# What a DUF3426 Domain Protein Asks of a Nanobody

Target, a DUF3426 domain-containing protein from an unclassified Candidatus Rokubacteria bacterium: MRARALPLALVLLVLAAGAARAQNFGGARPEERLFSIQSETARTPSGDAVVRGFVENRGDAWVTRVVLLVEGLDAAGRVVGWAYVPVGGEIGPGARDWFDARAPALGATFRVRVHSFEYLPRGGG

Starting binder, a nanobody of 126 residues: QVQLVESGGGSVQAGGSLRLSCAASGNTLSTYVVGWFRQAPGKEREGVAALAAIYGATYYADSVKGRFTVSLDNAKNTVYLQMNSLKPEDTALYYCAALKPKSRYFFVGFSDFDYWGQGTQVTVSA

Structure prediction before any mutation:
């Protein structure tokens, strides 16, 4: 994570600040219904994993600061590792945005869920 | 090099609370990722919580979210696992472990932890 992962370090700091303010997963059940995630796992030439796909905003309001939780699962479904992945920008109603995350190739499958997000401020206009 | 010693295990009734401690020597925990793991008899060891203090990030397994809280006391070089609303399913030998960050990825792998305590038993009766 630390080596060669400068965006990841910045991302983790942002996540920690946001998480500290929210304290929970921002309504874990309702927020899960607000988003649809499609992902796949690909491999790089070096054998690392790339978890990539789209997160769709199924709600009727703009969202920003979307952060995903990516978990690695073994064959028994046990979590063998984790990462937080920011999705840059703002996602409008019905729109989707792309993400990718690198991980070591562990023979794992990956599960992606929304960790946190914010509604776009109305006064920002 | 860091040495880890857990304490605070014991027996409680379902619904009770315990606080586990993981005291470290040899290096400061603030520069490590510290994880809490548990192993019930006949089961594989599983990660339950983790703290990367330098990144301000915490992780909790779904089975313990909202009930367990991990924290660090820098002055005592000790990581705590506060366990509330305990269930019989939480009965296990609990370990703390530390990972010196050396990964090229965002990903914190539970198999990457290098330093382990000897464990402390938690037993939750119905």
């Amino acid at each position: 994570m630390r080596a060669r992962a400068l965006p990841l370090a910045l991302v983790l700091l942002v996540l920690a600040a946001g998480a500290a303010r929210a304290q929970n997963f921002g309504g874990a059940r309702p927020e899960e219904r607000l988003f649809s995630i499609q992902s796949e796992t690909a491999r790089t030439p070096s054998g690392d994993a790339v978890v990539r796909g789209f997160v769709e905003n199924r709600g009727d309001a703009w969202v920003t600061r979307v952060v995903l939780l990516v978990e690695g699962l073994d064959a028994a479904g046990r979590v063998v590792g984790w990462a937080y992945v920011p999705v840059g920008g703002e996602i409008g109603p019905g729109a989707r945005d792309w993400f990718d995350a690198r991980a070591p190739a562990l023979g794992a499958t990956f599960r992606v869920r929304v960790h946190s997000f914010e509604y776009l401020p109305r006064g920002g206009g | 090099q860091v040495q880890l010693v857990e304490s605070g295990g014991g027996s409680v009734q379902a619904g009770g609370s315990l606080r586990l401690s993981c005291a470290a020597s040899g290096n400061t925990l603030s520069t490590y990722v510290v994880g809490w793991f548990r192993q019930a008899p006949g089961k594989e060891r599983e990660g339950v919580a983790a703290l990367a203090a330098i990144y301000g990030a915490t992780y909790y397994a779904d089975s313990v979210k909202g009930r367990f809280t991990v924290s660090l006391d820098n002055a005592k070089n000790t990581v705590y696992l506060q366990m509330n609303s305990l269930k019989p399913e939480d009965t296990a030998l609990y370990y703390c472990a530390a990972l010196k960050p050396k990964s090229r990825y965002f990903f914190v792998g539970f198999s990457d932890f290098d330093y382990w305590g000897q464990g402390t038993q938690v037993t939750v009766s119905a």

Residues are numbered sequentially along each chain as shown, so the nanobody numbers do not follow an antibody scheme. The structures and binding outcomes here are all computed from predicted interfaces; none has been measured.

The modelled site is a patch of target strands and loops centred on W82. Around it lie nonpolar residues (L69, V79, V80, A83, A103, P104, L106, F110) and several positive charges (R78, R111, R113). The starting binder reaches it mainly with two loops. From CDR2, A50, A57 and Y59 rest against W82, Y59 also hydrogen-bonds to E71, and the backbone of T58 hydrogen-bonds to Y84. From CDR3, Y105, F106, F107, V108 and F110 supply most of the contact. Two framework acids add salt bridges: E44 to R78, and D62 to the target's R111 and R113.

Each variant below is built on the baseline, meaning the best design so far. Try to answer each question before reading on.

## 1. I54Q and V108R

Would you expect I54Q together with V108R to loosen this binder's hold on the target?

Prediction: Yes, the hold is expected to loosen, so the baseline stays as it is. I54, in CDR2, has no steady target contact. V108, in CDR3, lies against W82 and shares a backbone-to-backbone hydrogen bond with it. The model finds no reliable placement for either new side chain. A likely factor is the long, charged arginine replacing a compact nonpolar residue beside W82, though the pair is not tested separately.

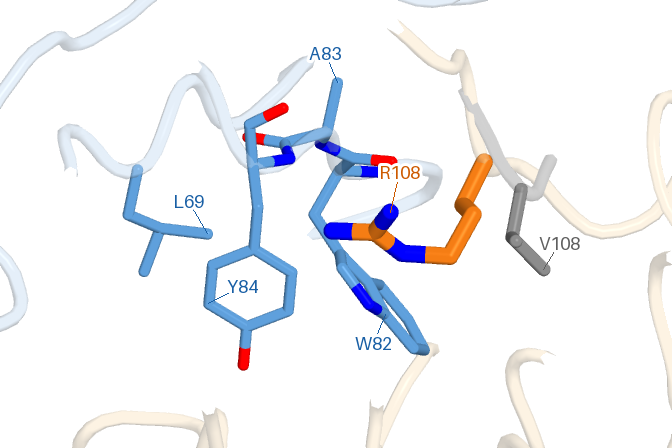
Close-up of V108R, with the old side chain in gray, the new one in orange and target residues L69, W82, A83 and Y84 in blue. Each close-up shows one of several predicted models, with close polar atoms joined by dashes; the description keeps to bonds found in a majority of the models.

## 2. A50I

Evaluate how A50I affects this binder compared with the baseline.

Prediction: It probably underperforms the baseline, which is kept. A50 is a CDR2 residue whose small side chain sits against the target's W82. With isoleucine there, the modelled pose is no longer dependable, so no new contact can be named. The inference is one of size: the space next to W82 may suit a small side chain better than a bulky one.

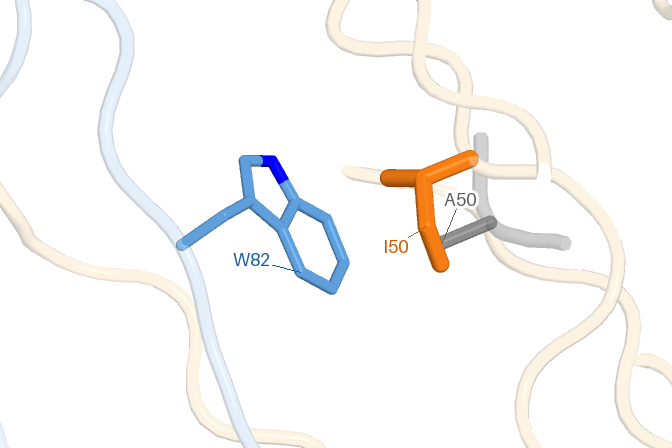
Close-up of A50I, with target residue W82.

## 3. F106Y

Is binding to the target predicted to be worse or better with F106Y?

Prediction: Worse, and the mutation is not carried forward. F106, in CDR3, touches only P7 of the target. Tyrosine keeps the aromatic ring and adds a hydroxyl, but its position in the variant is uncertain. The contacts do not explain why so small a change should cost anything.

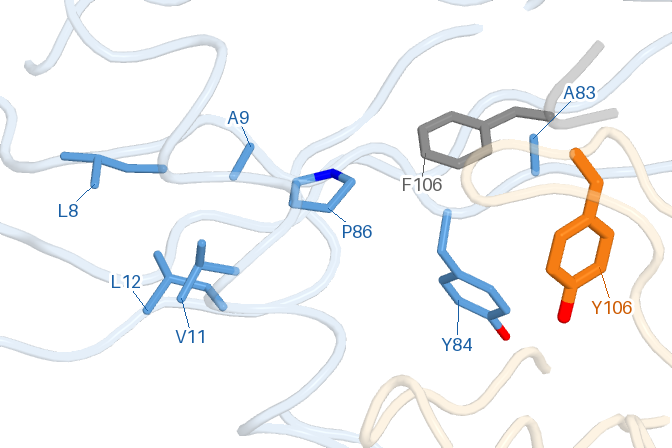
Close-up of F106Y, with target residues L8, A9, V11, L12, A83, Y84 and P86.

## 4. R104G and F110R

Would the variant with R104G and F110R be predicted to bind the target better or worse than the baseline?

Prediction: Worse than the baseline, which remains in place. Both positions are in CDR3. R104 only grazes A5, whereas F110 lies against V79, V80 and W82 and pairs backbone to backbone with V80. Neither replacement is placed with confidence. Putting a charge where a ring met nonpolar residues is a plausible cause, but the loss of R104 could also contribute.

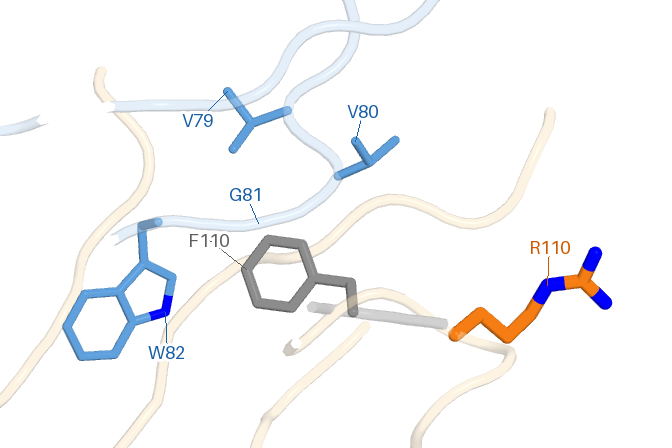
Close-up of F110R, the variant laid onto the earlier design's pose, with target residues V79, V80, G81 and W82.

## 5. Y105I

Suppose Y105I were present. Would this binder be predicted to become a poorer binder of the target?

Prediction: Yes, a poorer one, so Y105 stays. This CDR3 tyrosine hydrogen-bonds to the target's D48 and also contacts R102, A103 and P104. The isoleucine variant gives no trustworthy pose. Isoleucine is nonpolar and has no aromatic ring, and losing the ring's broad surface probably matters here.

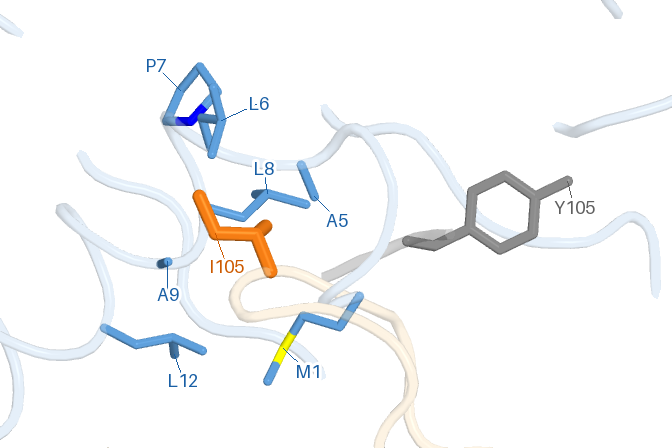
Close-up of Y105I, the variant laid onto the earlier design's pose, with target residues M1, A5, L6, P7, L8, A9 and L12.

## 6. R104W, Y105L and F107L

Report the expected binding outcome of R104W, Y105L and F107L relative to the baseline.

Prediction: Likely impaired relative to the baseline, which carries on unchanged. In CDR3, R104 has only a slight contact with A5, and Y105 engages D48, R102, A103 and P104. F107 is the most connected of the three, meeting G81, W82, A83, A103, P104, L106 and F110. None of the new side chains has a settled position. Two aromatic rings are lost at once, a plausible reason for the drop, but the three mutations cannot be told apart.

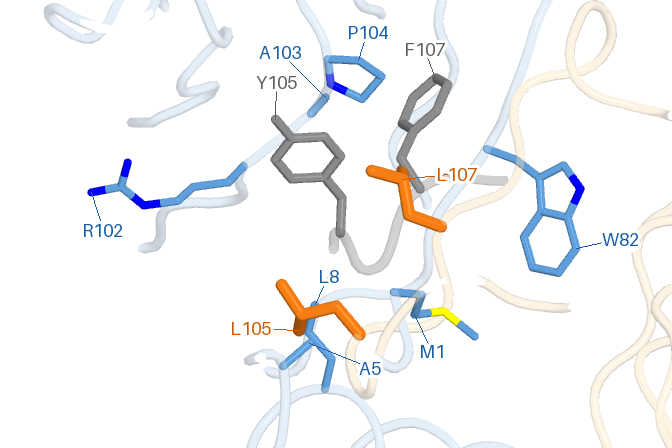
Close-up of F107L and Y105L, the variant laid onto the earlier design's pose, with target residues M1, A5, L8, W82, R102, A103 and P104.

## 7. S103M, F107L and F110D

Would you expect S103M, F107L and F110D together to loosen this binder's hold on the target?

Prediction: Yes, a looser hold is expected, and none of the three is kept. S103 makes only a faint contact with A3. F107 and F110 are the nonpolar core of CDR3, spread over W82 and its neighbours. The variant's interface is not modelled reliably. Aspartate places a negative charge where F110 met V79, V80 and W82, which probably hurts, but the shares of the three mutations are unknown.

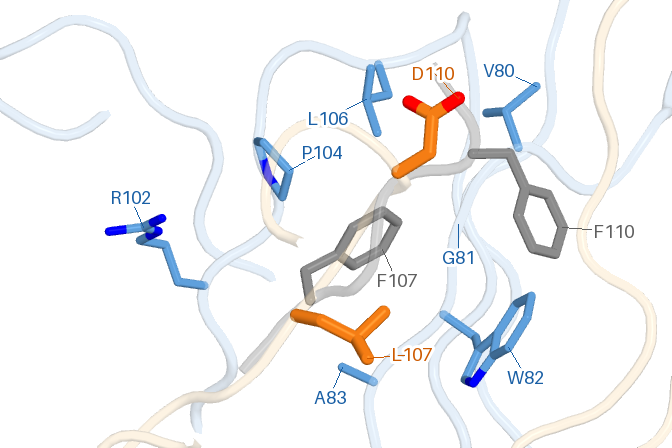
Close-up of F107L and F110D, with target residues V80, G81, W82, A83, R102, P104 and L106.

## 8. Y105A

Evaluate how Y105A affects this binder compared with the baseline.

Prediction: It probably underperforms the baseline, so the tyrosine is retained. Y105 brings a hydrogen bond to D48 and contacts with R102, A103 and P104. Alanine leaves only a methyl group, and the model does not commit to a position for it. The loss of the large aromatic side chain is the likely reason.

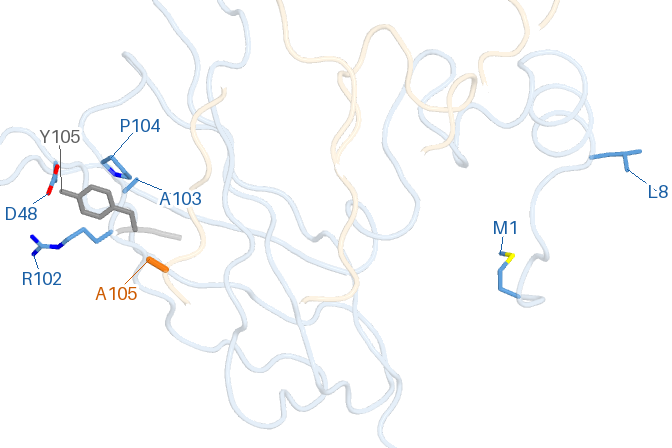
Close-up of Y105A, with target residues M1, L8, D48, R102, A103 and P104.

## 9. S103G and S111L

Is binding to the target predicted to be worse or better with S103G and S111L?

Prediction: Worse, and the baseline does not change. Both serines are in CDR3 and sit at the margin of the interface, S103 near A3 and S111 near V80, each with only a weak contact. The replacements have no well-defined pose. So little contact is at stake that it does not explain the result, nor show which mutation is responsible.

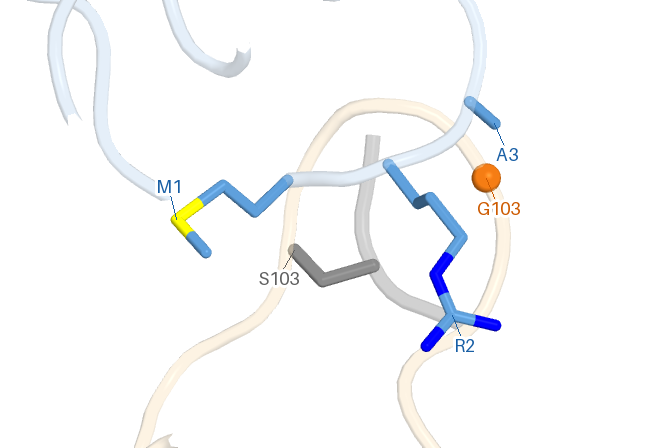
Close-up of S103G, the variant laid onto the earlier design's pose, with target residues M1, R2 and A3.

## 10. F107T

Would the F107T variant be predicted to bind the target better or worse than the baseline?

Prediction: Worse than the baseline, which keeps its phenylalanine. F107 fills a largely nonpolar region made by G81, W82, A83, A103, P104, L106 and F110 of the target. Threonine is smaller, more polar and has no ring, so it probably cannot replace that contact. Its own placement is uncertain.

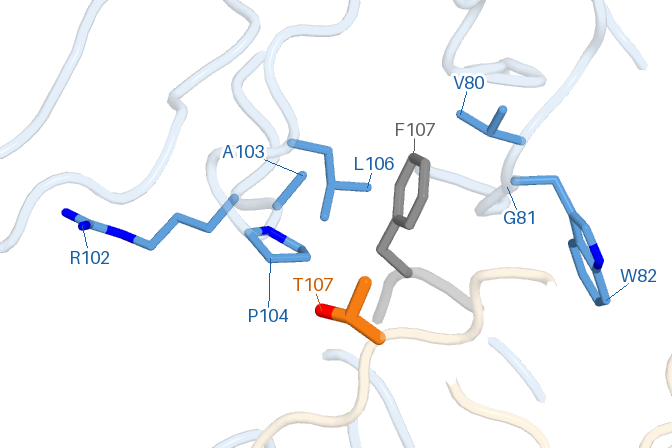
Close-up of F107T, the variant laid onto the earlier design's pose, with target residues V80, G81, W82, R102, A103, P104 and L106.

## 11. F106Y and F107I

Suppose F106Y and F107I were present. Would this binder be predicted to become a poorer binder of the target?

Prediction: Yes, a poorer one, and both phenylalanines remain. F106 touches P7, while F107 covers W82 and six surrounding target residues. The model offers no firm pose for the new pair. Isoleucine is nonpolar but lacks the flat ring, which may be part of the loss; the combination does not separate it from F106Y.

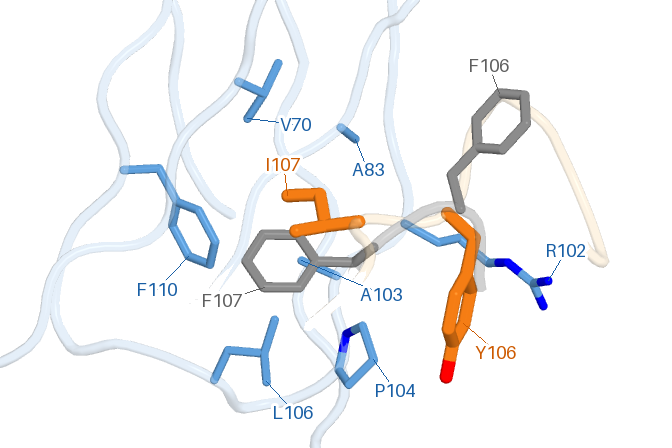
Close-up of F107I and F106Y, with target residues V70, A83, R102, A103, P104, L106 and F110.

## 12. F106E and D114K

Report the expected binding outcome of F106E with D114K relative to the baseline.

Prediction: Likely improved relative to the baseline, so both mutations are carried forward. F106 had met P7; E106 comes only lightly near W82 and A83. D114, also in CDR3, has no steady target contact before or after becoming lysine. The binder's modelled pose shifts, and Y105 gains contact with the target's P86. That rearrangement may matter more than any contact made by the new side chains, but the two mutations are not separated.

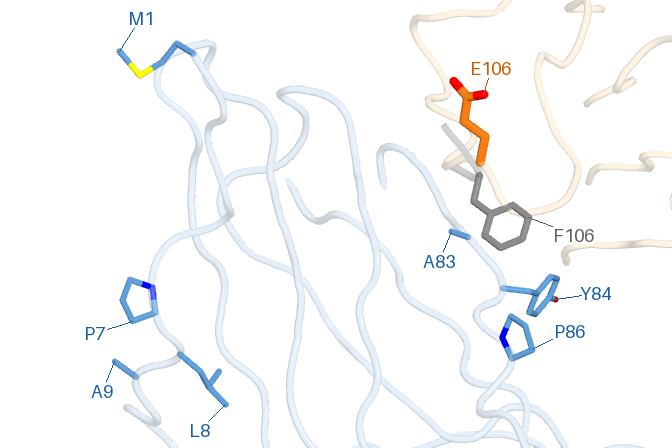
Close-up of F106E, with target residues M1, P7, L8, A9, A83, Y84 and P86.

## 13. G109A

Would you expect G109A to loosen this binder's hold on the target?

Prediction: No, it is expected to tighten it, and A109 joins the baseline. G109, in CDR3, lies close to V80, G81 and L106 but touches them only lightly. Alanine makes a fuller contact with L106. The added methyl group is small and nonpolar, a reasonable match for leucine.

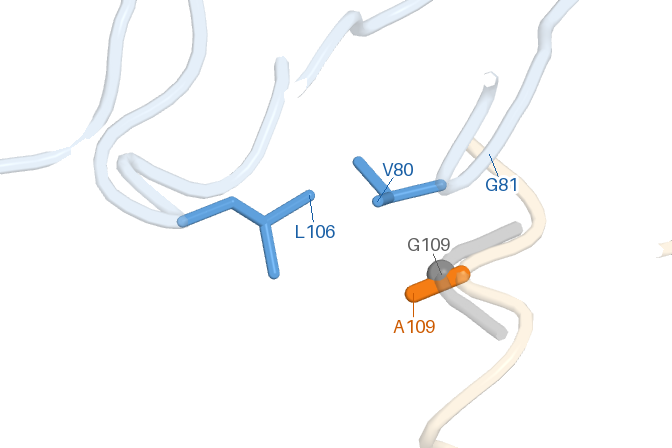
Close-up of G109A, with target residues V80, G81 and L106.

## 14. A52M

Evaluate how A52M affects this binder compared with the baseline.

Prediction: It probably outperforms the baseline, and M52 is carried forward. Position 52 is in CDR2, on the side of the binder that faces W82. Neither alanine nor methionine shows a steady target contact in this comparison, so the contacts do not account for the gain.

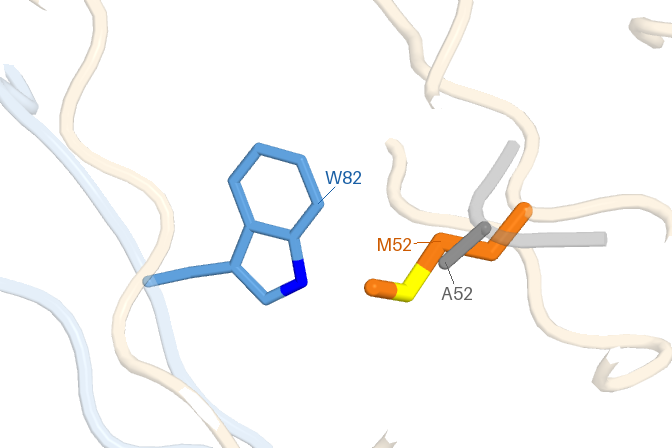
Close-up of A52M, with target residue W82.

## 15. F107Y

Is binding to the target predicted to be worse or better with F107Y?

Prediction: Worse, by a wide margin, so F107 stays. Tyrosine keeps almost all of phenylalanine's neighbours: G81, W82, A83, P104, L106 and F110. Only the contact with A103 disappears, which seems too little to explain so large a drop. The extra hydroxyl, a polar group in mostly nonpolar surroundings, is a possible cause.

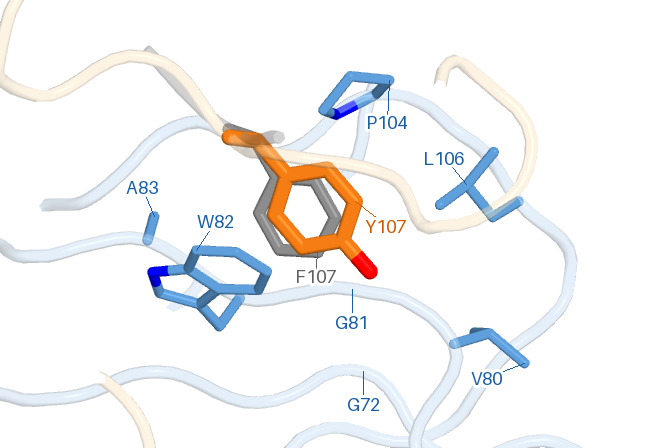
Close-up of F107Y, with target residues G72, V80, G81, W82, A83, P104 and L106.

## 16. Y105T

Would the Y105T variant be predicted to bind the target better or worse than the baseline?

Prediction: Far worse than the baseline, which keeps Y105. In the current pose this tyrosine rests against Y84 and P86. Threonine still reaches P86 but loses Y84. M52 gains contact with W82 in this variant, yet that does not make up the predicted loss. Threonine has a hydroxyl but no ring, so the missing aromatic surface is the likelier problem.

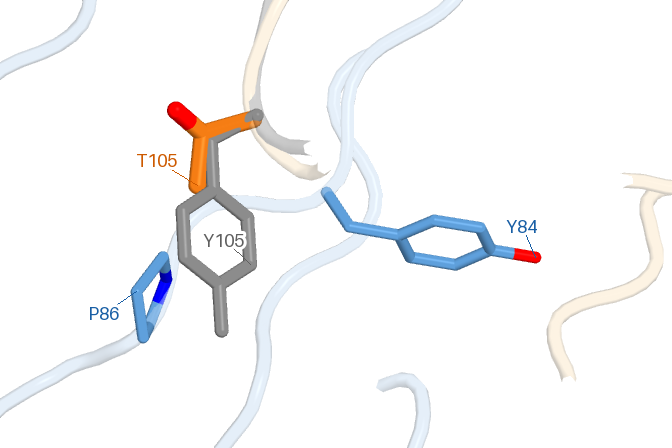
Close-up of Y105T, with target residues Y84 and P86.

## 17. F107L

Suppose F107L were present. Would this binder be predicted to become a poorer binder of the target?

Prediction: Yes, a much poorer one, and the baseline is untouched. F107 still contacts G81, W82, A83, A103, P104, L106 and F110 in the current design. Leucine is also nonpolar, but the model cannot place it reliably. Since greasiness is preserved, the lost aromatic ring is the likely reason.

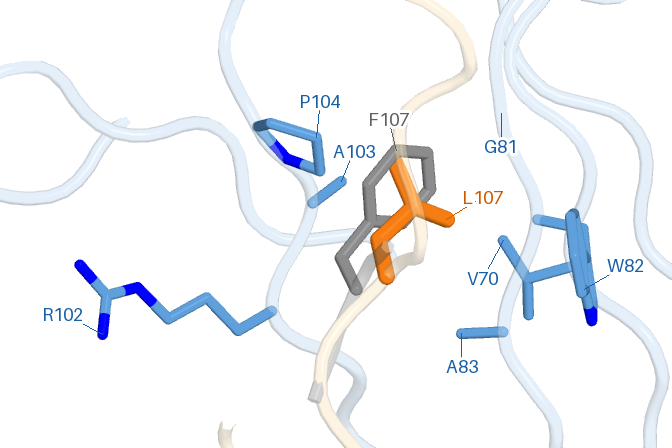
Close-up of F107L, with target residues V70, G81, W82, A83, R102, A103 and P104.

## 18. I54K, P101L and S111R

Report the expected binding outcome of I54K, P101L and S111R relative to the baseline.

Prediction: Likely improved relative to the baseline, and all three mutations are kept. Position 54 in CDR2 and position 101 in CDR3 have no steady target contact before or after the change. S111 had only a slight contact with L106; R111 of the binder lies firmly against L106, and its side chain hydrogen-bonds to the backbone of A105. These new contacts are a plausible source of the gain, but the other two mutations may contribute.

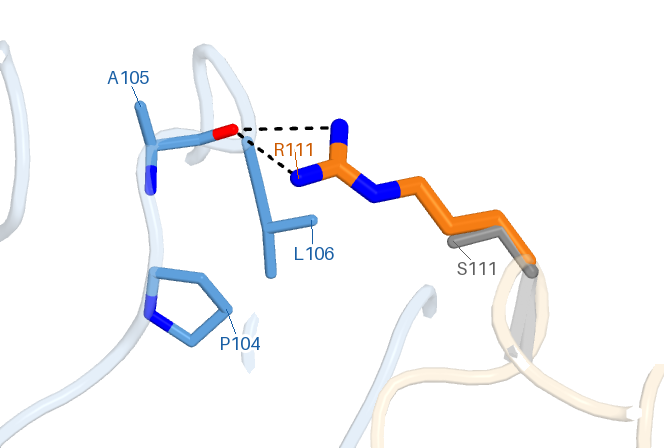
Close-up of S111R, with target residues P104, A105 and L106.

## The final design

The best design overall is the product of that last change. It carries A52M, I54K, P101L, F106E, G109A, S111R and D114K, and is predicted to bind far better than the starting binder.

Final binder: QVQLVESGGGSVQAGGSLRLSCAASGNTLSTYVVGWFRQAPGKEREGVAALMAKYGATYYADSVKGRFTVSLDNAKNTVYLQMNSLKPEDTALYYCAALKLKSRYEFVAFRDFKYWGQGTQVTVSA

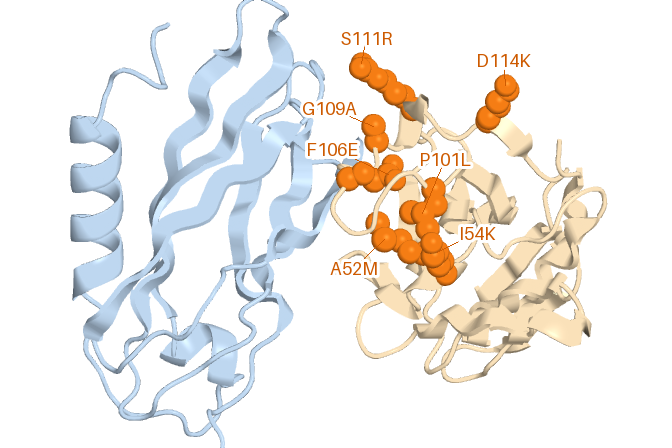
The whole final complex, with the target in pale blue, the binder in pale orange and the side chains that differ from the start as orange spheres.

## What this target wants from a binder

The predictions favor a nonpolar, aromatic CDR3 laid over W82 and its neighbours. Position 107 is the clearest case: phenylalanine is preferred, and leucine, threonine and tyrosine each lose when tested alone. It seems to need a ring without an added hydroxyl. Position 105 favors tyrosine, since isoleucine, alanine and threonine each fare worse alone, even though its modelled partners change along the way.

Position 110 also appears to want its phenylalanine, and position 108 its valine. The evidence there is weaker, because the charged replacements came only alongside other mutations. In CDR2, position 50 favors a small alanine beside W82, while methionine helps at 52. In the final model M52 does rest on W82.

At the edge of CDR3, alanine at 109 suits L106. Arginine at 111 gains contacts with A105 and L106, while leucine there appeared only in a losing pair; neither was tested alone. Glutamate at 106 is favored in company with D114K, whereas tyrosine there loses.

Y59, T58, E44 and D62 hold plausible hydrogen bonds or charge contacts in the final model, but no variant tests them, so keeping them is a cautious choice. Above all, the predictions advise against trimming the rings at 105 and 107, and against putting charge into the nonpolar centre around W82.